Designing a minibinder against a bacterial B12-binding domain

The starting design is a 65-residue minibinder that lays its first and third helices against a largely helical face of a bacterial B12-binding domain-containing protein.

Target sequence: MAGKGMGIKVLVSMIGLDSHTTGAKVVSSLLRDAGFEVVYLGINQTPAMIVNAAIDEDVDVIGISCHASNFSLIEELLDLVKKRGLTDVPVVCGGNIPPKQIADLAANGVAKVFPPGTSGDAIIEYLAANARRAKAADGEQPARDQPGRVR

Starting binder: PLREPRNEREEDRFLERALAWLRRNRERLRAGSAEARREYAREFGVEDGEFARYVLDTYVSYIRP

A model of the two together, with the target as the first chain:
């Protein structure tokens, strides 16, 4: 996977009062090893703070490590992403997310949810193929060939 | 060397050191090397060190194919 993320900037953050940082830090290390530039925000991040950082850093992906109680904050984040004109920047989520909420997150506009057990290689491959920058460089219409975008 | 971090600053330093070691030993860990796991335990104090063990298990979970 080395070099797969070259030229792609990924924001990684928890949201709200979630203090579970180890998984996000491990994923950030794996992304950096694959060539992604990682903007790690950490804990105590509101949706507004995340969107402001995404704009300021001109990121190609917004990655949120979240747990079951954070769904309403993710909805607020998605609304702000749309309101601030970042609809070409996919929002992805990972962490301990109940299966019931995976469908809800996808229905609200999360581009991908990485359930527990998802490998680092699978995360890297998805981000490399679907980041804002990768879609433009690929020239293909990923939405047409990606059934998982809706389900 | 830090054995069990007690606050966010100590956790960050511990993670920095642990992740550097885990990265250097990635292929051994991916191959399931018991010796690599024992070396990690010795280096980072995993006896009752719940944080050190959690970091190792988390890293290994992500590097599996």
């Amino acid at each position: 996977m080395a070099g797969k993320g070259m030229g792609i900037k990924v924001l990684v953050s928890m949201i709200g009062l979630d203090s579970h940082t180890t998984g996000a830090k491990v994923v950030s290390s794996l992304l950096r090893d694959a060539g992604f530039e990682v903007v790690y925000l950490g804990i105590n991040q509101t949706p507004a703070m995340i969107v402001n950082a995404a704009i300021d850093e001109d990121v190609d992906v917004i990655g949120i490590s979240c747990h079951a109680s954070n769904f309403s904050l993710i909805e607020e984040l998605l609304d702000l992403v749309k309101k601030r004109g970042l609809t070409d920047v996919p929002v992805v989520c990972g962490g301990n997310i109940p299966p019931k909420q995976i469908a809800d997150l996808a229905a609200n506009g999360v581009a991908k949810v990485f359930p527990p057990g998802t490998s680092g290689d699978a995360i890297i491959e998805y981000l490399a193929a679907n980041a804002r920058r990768a879609k433009a460089a690929d020239g293909e219409q990923p939405a047409r060939d990606q059934p998982g975008r809706v389900r | 060397p830090l054995r069990e971090p007690r606050n966010e600053r100590e956790e960050d330093r511990f993670l920095e050191r642990a992740l550097a070691w885990l990265r250097r030993n990635r292929e051994r860990l991916r191959a399931g090397s018991a010796e690599a796991r024992r070396e990690y335990a010795r280096e980072f104090g995993v006896e009752d060190g719940e944080f050190a063990r959690y970091v190792l298990d988390t890293y290994v979970s992500y590097i599996r194919p």

All structures and outcomes here are computed, with each design judged from its modelled complex rather than measured.

On binder helix 1, Asp12 forms a salt bridge with target Lys25, Leu15 lies against that lysine, and Leu19 meets target Val26. Binder Arg23 and Arg30 pair with target Asp33 and Asp121, respectively. On helix 3, Tyr54, Thr58, Tyr59 and Tyr62 cover a mostly nonpolar surface that includes target Thr22, Val26 and Leu30. Each candidate carries substitutions in the binder and is compared with the baseline, the best design so far.

The first candidate combines Y59L and P65N. Binder Tyr59 rests on target Val26 and Leu30, while the terminal Pro65 has no lasting contact. The pair is disfavored by the calculation, and the starting design remains the baseline. The binder cannot be placed reliably. Leucine may cover the nonpolar surface less fully than a ring, though the terminal change could also matter.

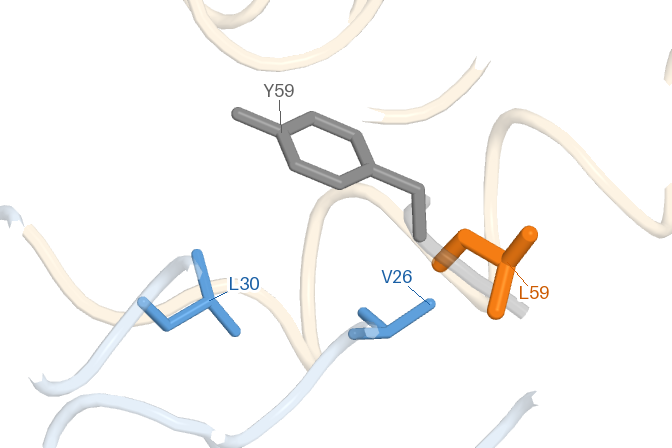
Y59L overlaid on the earlier pose near target Val26 and Leu30, with the old side chain gray, the new one orange and target residues blue. In every panel, a dashed line is a polar contact in that particular model; the text follows the consensus of the predictions, so the two can differ.

Next come L19F and R30G, replacing the leucine against target Val26 and the arginine paired with target Asp121. The result is a large predicted gain, and both enter the baseline. Binder Phe19 spreads across target Lys25, Val26 and Ser29, whereas Gly30 gives up the salt bridge. The broader ring is a plausible cause, although the substitutions are not tested separately.

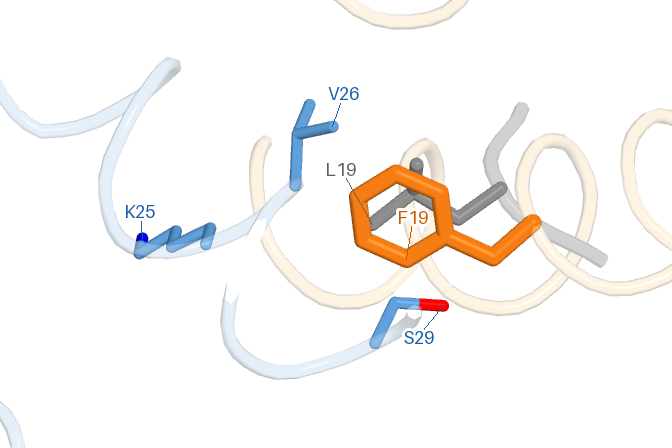
L19F beside target Lys25, Val26 and Ser29.

E4Y changes a loop residue with no persistent target contact, and T58V changes the threonine lying on target Thr22 and Val26. The calculation is essentially indifferent, so neither is kept. Binder Tyr4 finds no partner, and Val58 retains only the Val26 contact. Exchanging a hydroxyl for a methyl adds nonpolar character but no reach, which may explain the tie.

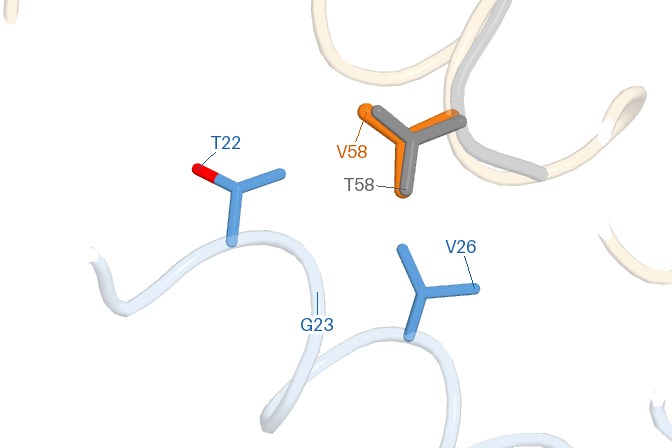
T58V with target Thr22, Gly23 and Val26.

D12E lengthens the acid paired with target Lys25, while R23E reverses the charge facing target Asp33. Together they are predicted to destabilize the complex greatly, and both are dropped. No dependable binding arrangement emerges. Repulsion between binder Glu23 and target Asp33 is the likelier problem, since position 12 keeps its charge.

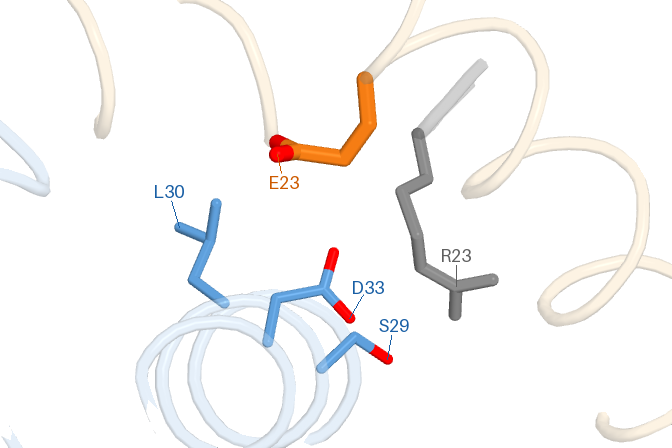
R23E near target Ser29, Leu30 and Asp33.

In the baseline, binder Glu11 also pairs with target Lys25, and Phe19 covers target Lys25, Val26 and Ser29. A candidate with E11G and F19W is far inferior by the score and is set aside. Its position on the target is uncertain. Glycine removes a charge and tends to loosen a helix, while tryptophan may be too bulky for the site.

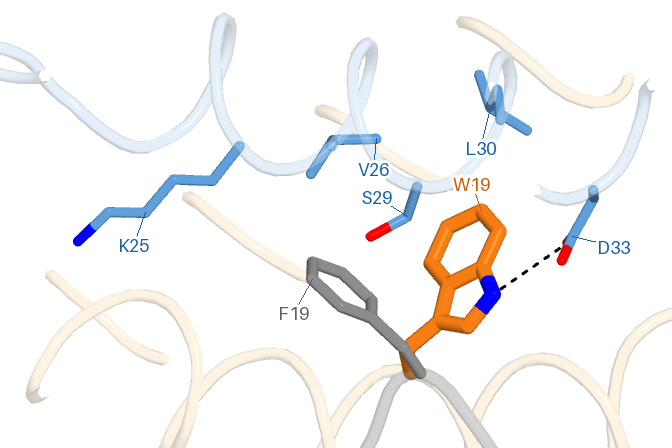
F19W among target Lys25, Val26, Ser29, Leu30 and Asp33.

T58I, made alone, revisits the threonine over target Thr22 and Val26. It is favored by the calculation and joins the baseline. Binder Ile58 keeps those contacts and adds target Gly23, although binder Ile63 eases away from target Leu30. Isoleucine extends one carbon beyond valine, probably enough to fill space left open by the glycine's lack of a side chain.

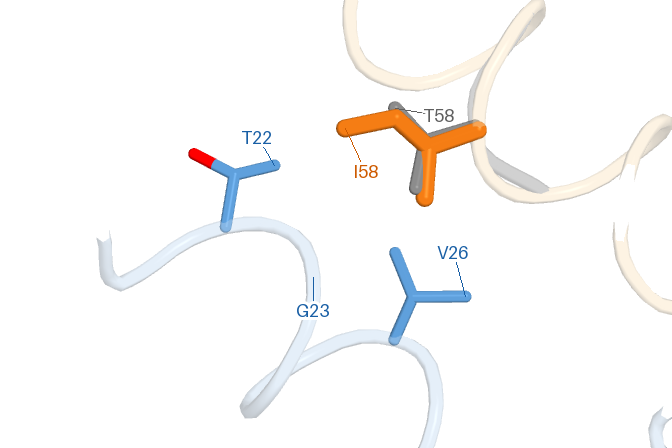
T58I against target Thr22, Gly23 and Val26.

The next candidate takes R23H, at the arginine paired with target Asp33, and I58W, at the isoleucine over target Thr22, Gly23 and Val26. This is expected to hurt considerably, and the baseline stands. The model offers no trustworthy placement. Histidine is shorter than arginine and usually uncharged, and tryptophan may overfill the space that isoleucine occupies.

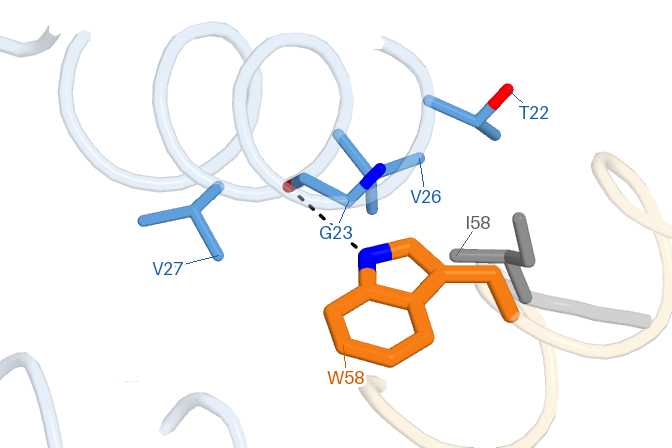
I58W with target Thr22, Gly23, Val26 and Val27.

E8K alters a glutamate that only brushes target Lys25, and Y59L again replaces the ring on target Val26 and Leu30. The predicted loss is large, so neither is retained. With the docking unresolved, the reasons are tentative: a new lysine could repel target Lys25, compounding any packing lost at binder position 59.

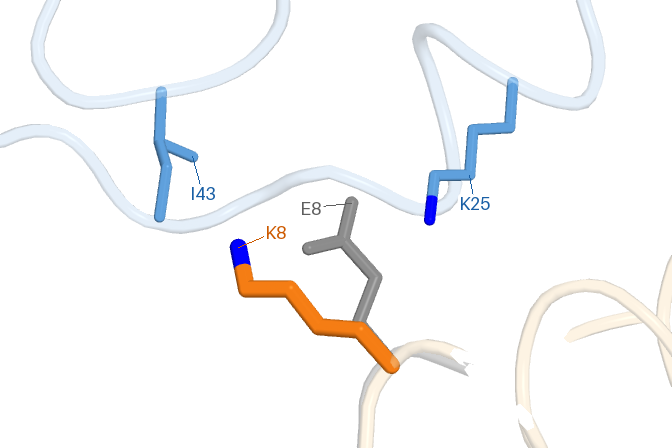
E8K overlaid on the earlier pose near target Lys25 and Ile43.

D12Y, F19Y, R26Q and S61D arrive together. Binder Asp12 pairs with target Lys25, Phe19 lies over target Lys25, Val26 and Ser29, and Arg26 now bridges to target Asp121; Ser61 has no regular partner. The calculation strongly disfavors the set, which is discarded. No clear binding mode is found. Removing charges at both ends of the interface may be enough, so the added hydroxyl at position 19 cannot be judged separately.

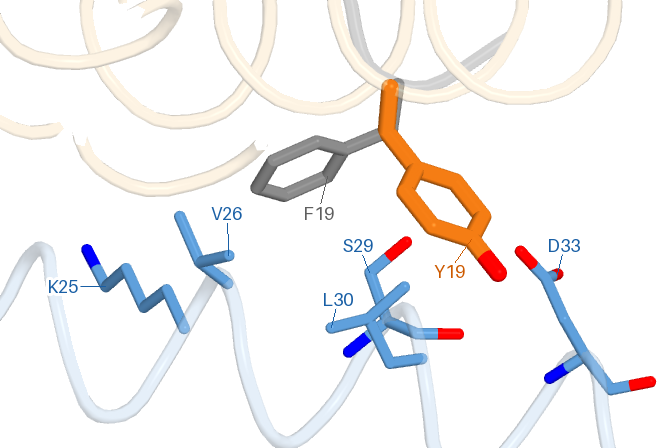
F19Y overlaid on the earlier pose near target Lys25, Val26, Ser29, Leu30 and Asp33.

E16D shortens an acid that makes no sustained target contact, and F19L restores leucine in place of the ring on target Lys25, Val26 and Ser29. By the score this candidate is much inferior, and the baseline is unchanged. Binder Leu19 touches target Val26 and Ser29 but misses Lys25, while Asp16 stays unengaged. This supports a role for the ring, although aspartate is also a poorer helix former than glutamate.

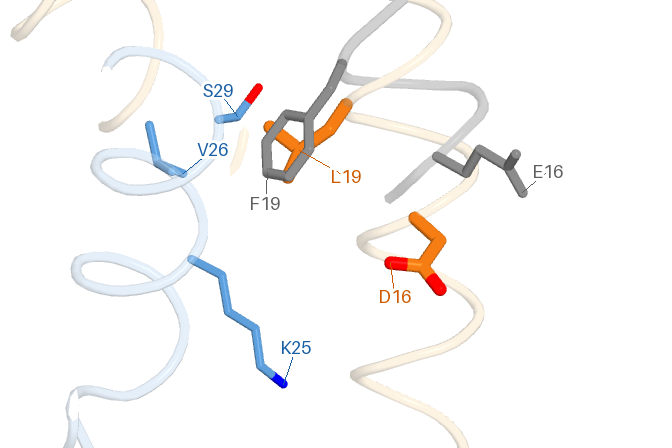
F19L and E16D, shown with target Lys25, Val26 and Ser29.

Another candidate combines G30R, E50G, F51Y and I63V. Binder Gly30 and Glu50 have no stable target contacts, Phe51 grazes target Thr22, and Ile63 grazes target Leu30. The combination is predicted to stabilize the complex, and all four are carried forward. Binder Arg30 regains its salt bridge with target Asp121, and Tyr51 both leans on and hydrogen-bonds to target Thr22. Gly50 stays out of contact and Val63 remains marginal. The new polar interactions probably account for the gain, in unknown proportions.

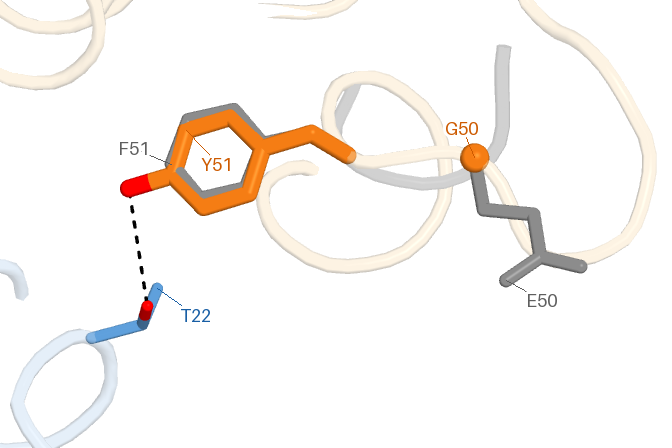
F51Y and E50G, shown with target Thr22.

D12W and L15F change binder residues that meet target Lys25, by salt bridge and by packing. They come with Y51F, at the hydrogen bond to target Thr22, and V55A, at a glancing contact with that threonine. A large predicted loss follows, and none is adopted. The complex has no well-defined geometry. Extra bulk could crowd the lysine just as an acid partner and the tyrosine hydroxyl disappear.

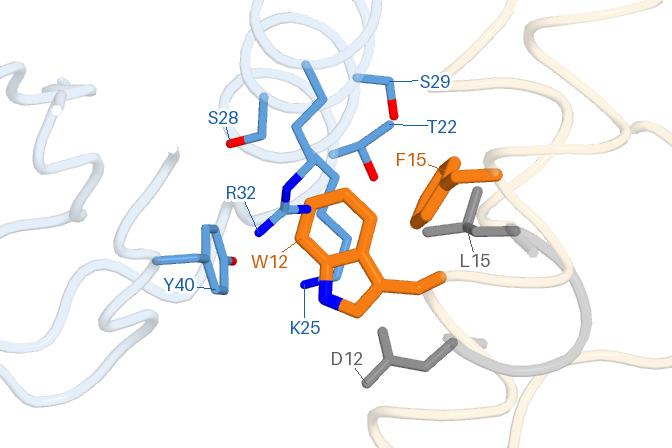
D12W and L15F near target Thr22, Lys25, Ser28, Ser29, Arg32 and Tyr40.

Now consider F19S, R26N, Y59L and Y62N. Binder Phe19 and Tyr59 both cover target Val26 and its neighbours, and Arg26 has been a partner of target Asp121. Binder Tyr62 touches target Val26, Val27, Leu30, Gly120 and Ile123, and shares a backbone hydrogen bond with Gly120. The set is expected to hurt badly and is not kept. The binder finds no convincing seat, presumably because so much aromatic surface is removed at once.

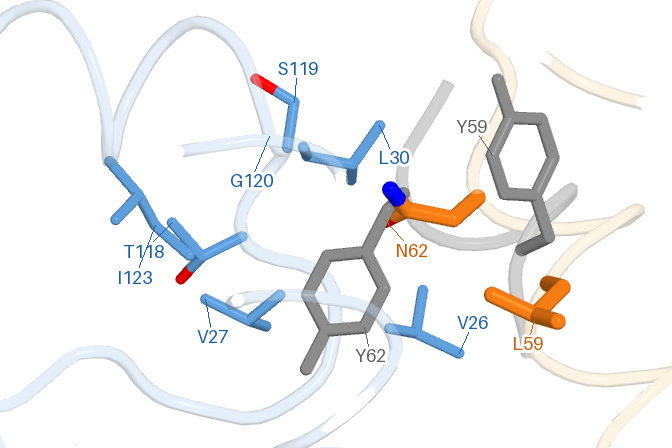
Y62N and Y59L overlaid on the earlier pose near target Val26, Val27, Leu30, Gly120 and Ile123.

A20P lies in binder helix 1 and D48P in a loop, and neither original residue holds a contact with the target. The pair is strongly favored by the calculation and enters the baseline. Neither proline engages the target, but binder Glu11 gains a hydrogen bond to target Thr21. The contacts do not readily explain so large a change. Proline restricts the backbone and often bends helices, so a shift in binder shape is one possibility.

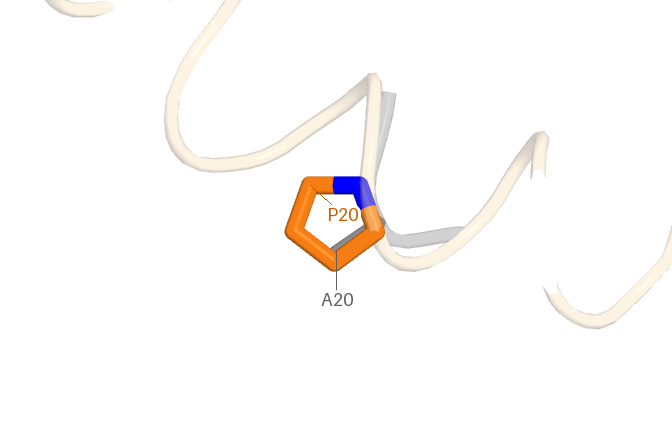
A20P, with no target residue near enough to be drawn.

E8D, L15F, A31G and V60A follow. Binder Glu8 by now rests on target Thr21, pairs with Lys25 and hydrogen-bonds to Tyr40. Binder Leu15 lies along target Lys25, while Ala31 and Val60 lack steady partners. The candidate is predicted to destabilize the complex substantially, leaving the baseline in place. Binder Asp8 keeps the salt bridge but loses its other contacts, suggesting that length matters as well as charge. Phe15 still meets target Lys25, and binder Glu11 now lies against it too, but binder Tyr51 loses its packing with target Thr22. The other substitutions may share responsibility.

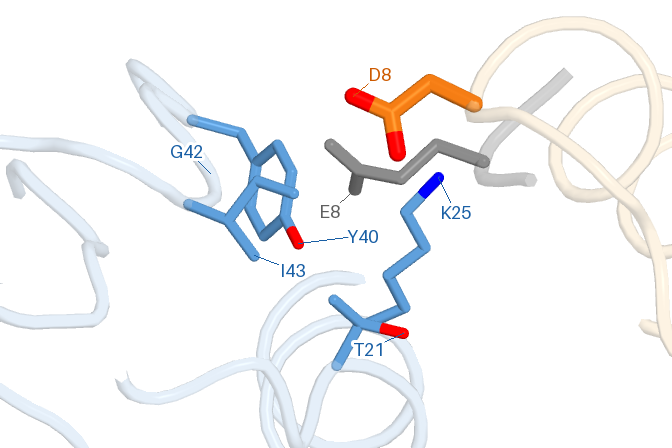
E8D with target Thr21, Lys25, Tyr40, Gly42 and Ile43.

E11K and L15R change binder neighbours of target Lys25, the glutamate also being hydrogen-bonded to target Thr21. They accompany Y51F, at the contact with target Thr22, and Y62K, at the ring between target Val26 and Ile123. The calculation heavily disfavors this candidate, and it is dropped. Its placement is unreliable. Positive charges beside the target lysine and on a nonpolar patch are both plausible causes.

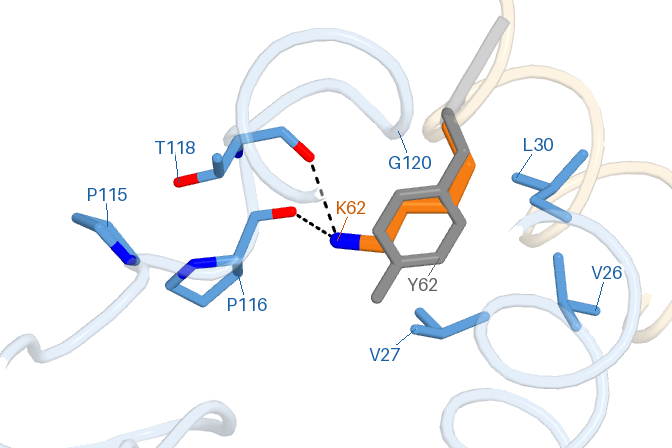
Y62K near target Val26, Val27, Leu30, Thr118 and Gly120.

The best design overall is the baseline reached with A20P and D48P. It is far superior to the start by the score, and its interface is modelled with confidence. It carries L19F, A20P, D48P, E50G, F51Y, T58I and I63V, with the original Arg30 restored.

Final binder: PLREPRNEREEDRFLERAFPWLRRNRERLRAGSAEARREYAREFGVEPGGYARYVLDIYVSYVRP

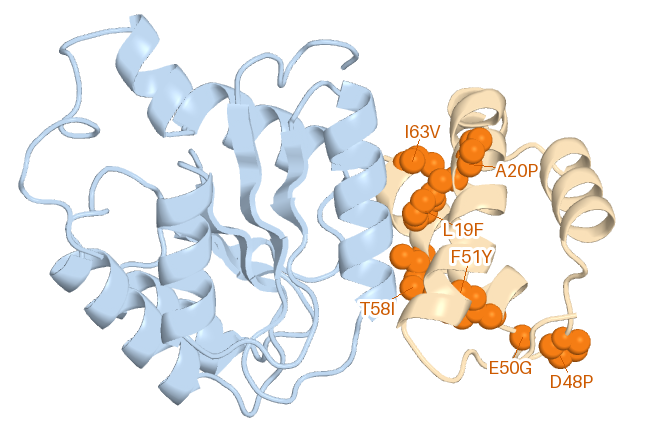
The final complex, with the target pale blue, the binder pale orange and side chains that differ from the start as orange spheres.

On this target, the predictions favor a nonpolar centre with matched charges around it. Target Val26 and its surroundings are covered by binder Phe19, Ile58, Tyr59 and Tyr62. Position 58 gives the cleanest lesson, because isoleucine is expected to help on its own. At position 19, every candidate that replaces phenylalanine fares worse, though always alongside other changes.

Around that centre, the predictions favor acids at binder positions 8, 11 and 12 facing target Lys25, with glutamate's reach at 8 and leucine at 15. They favor arginines at binder positions 23 and 30 for target Asp33 and Asp121, and tyrosines at 51 and 54 against target Thr22. The prolines at 20 and 48 are worth keeping as a pair, although their role is unexplained. Judging from candidates with several substitutions, the things to avoid are positive charge near target Lys25, negative charge opposite target Asp33, tryptophan at binder position 19 or 58, and loss of the aromatic rings at 59 and 62.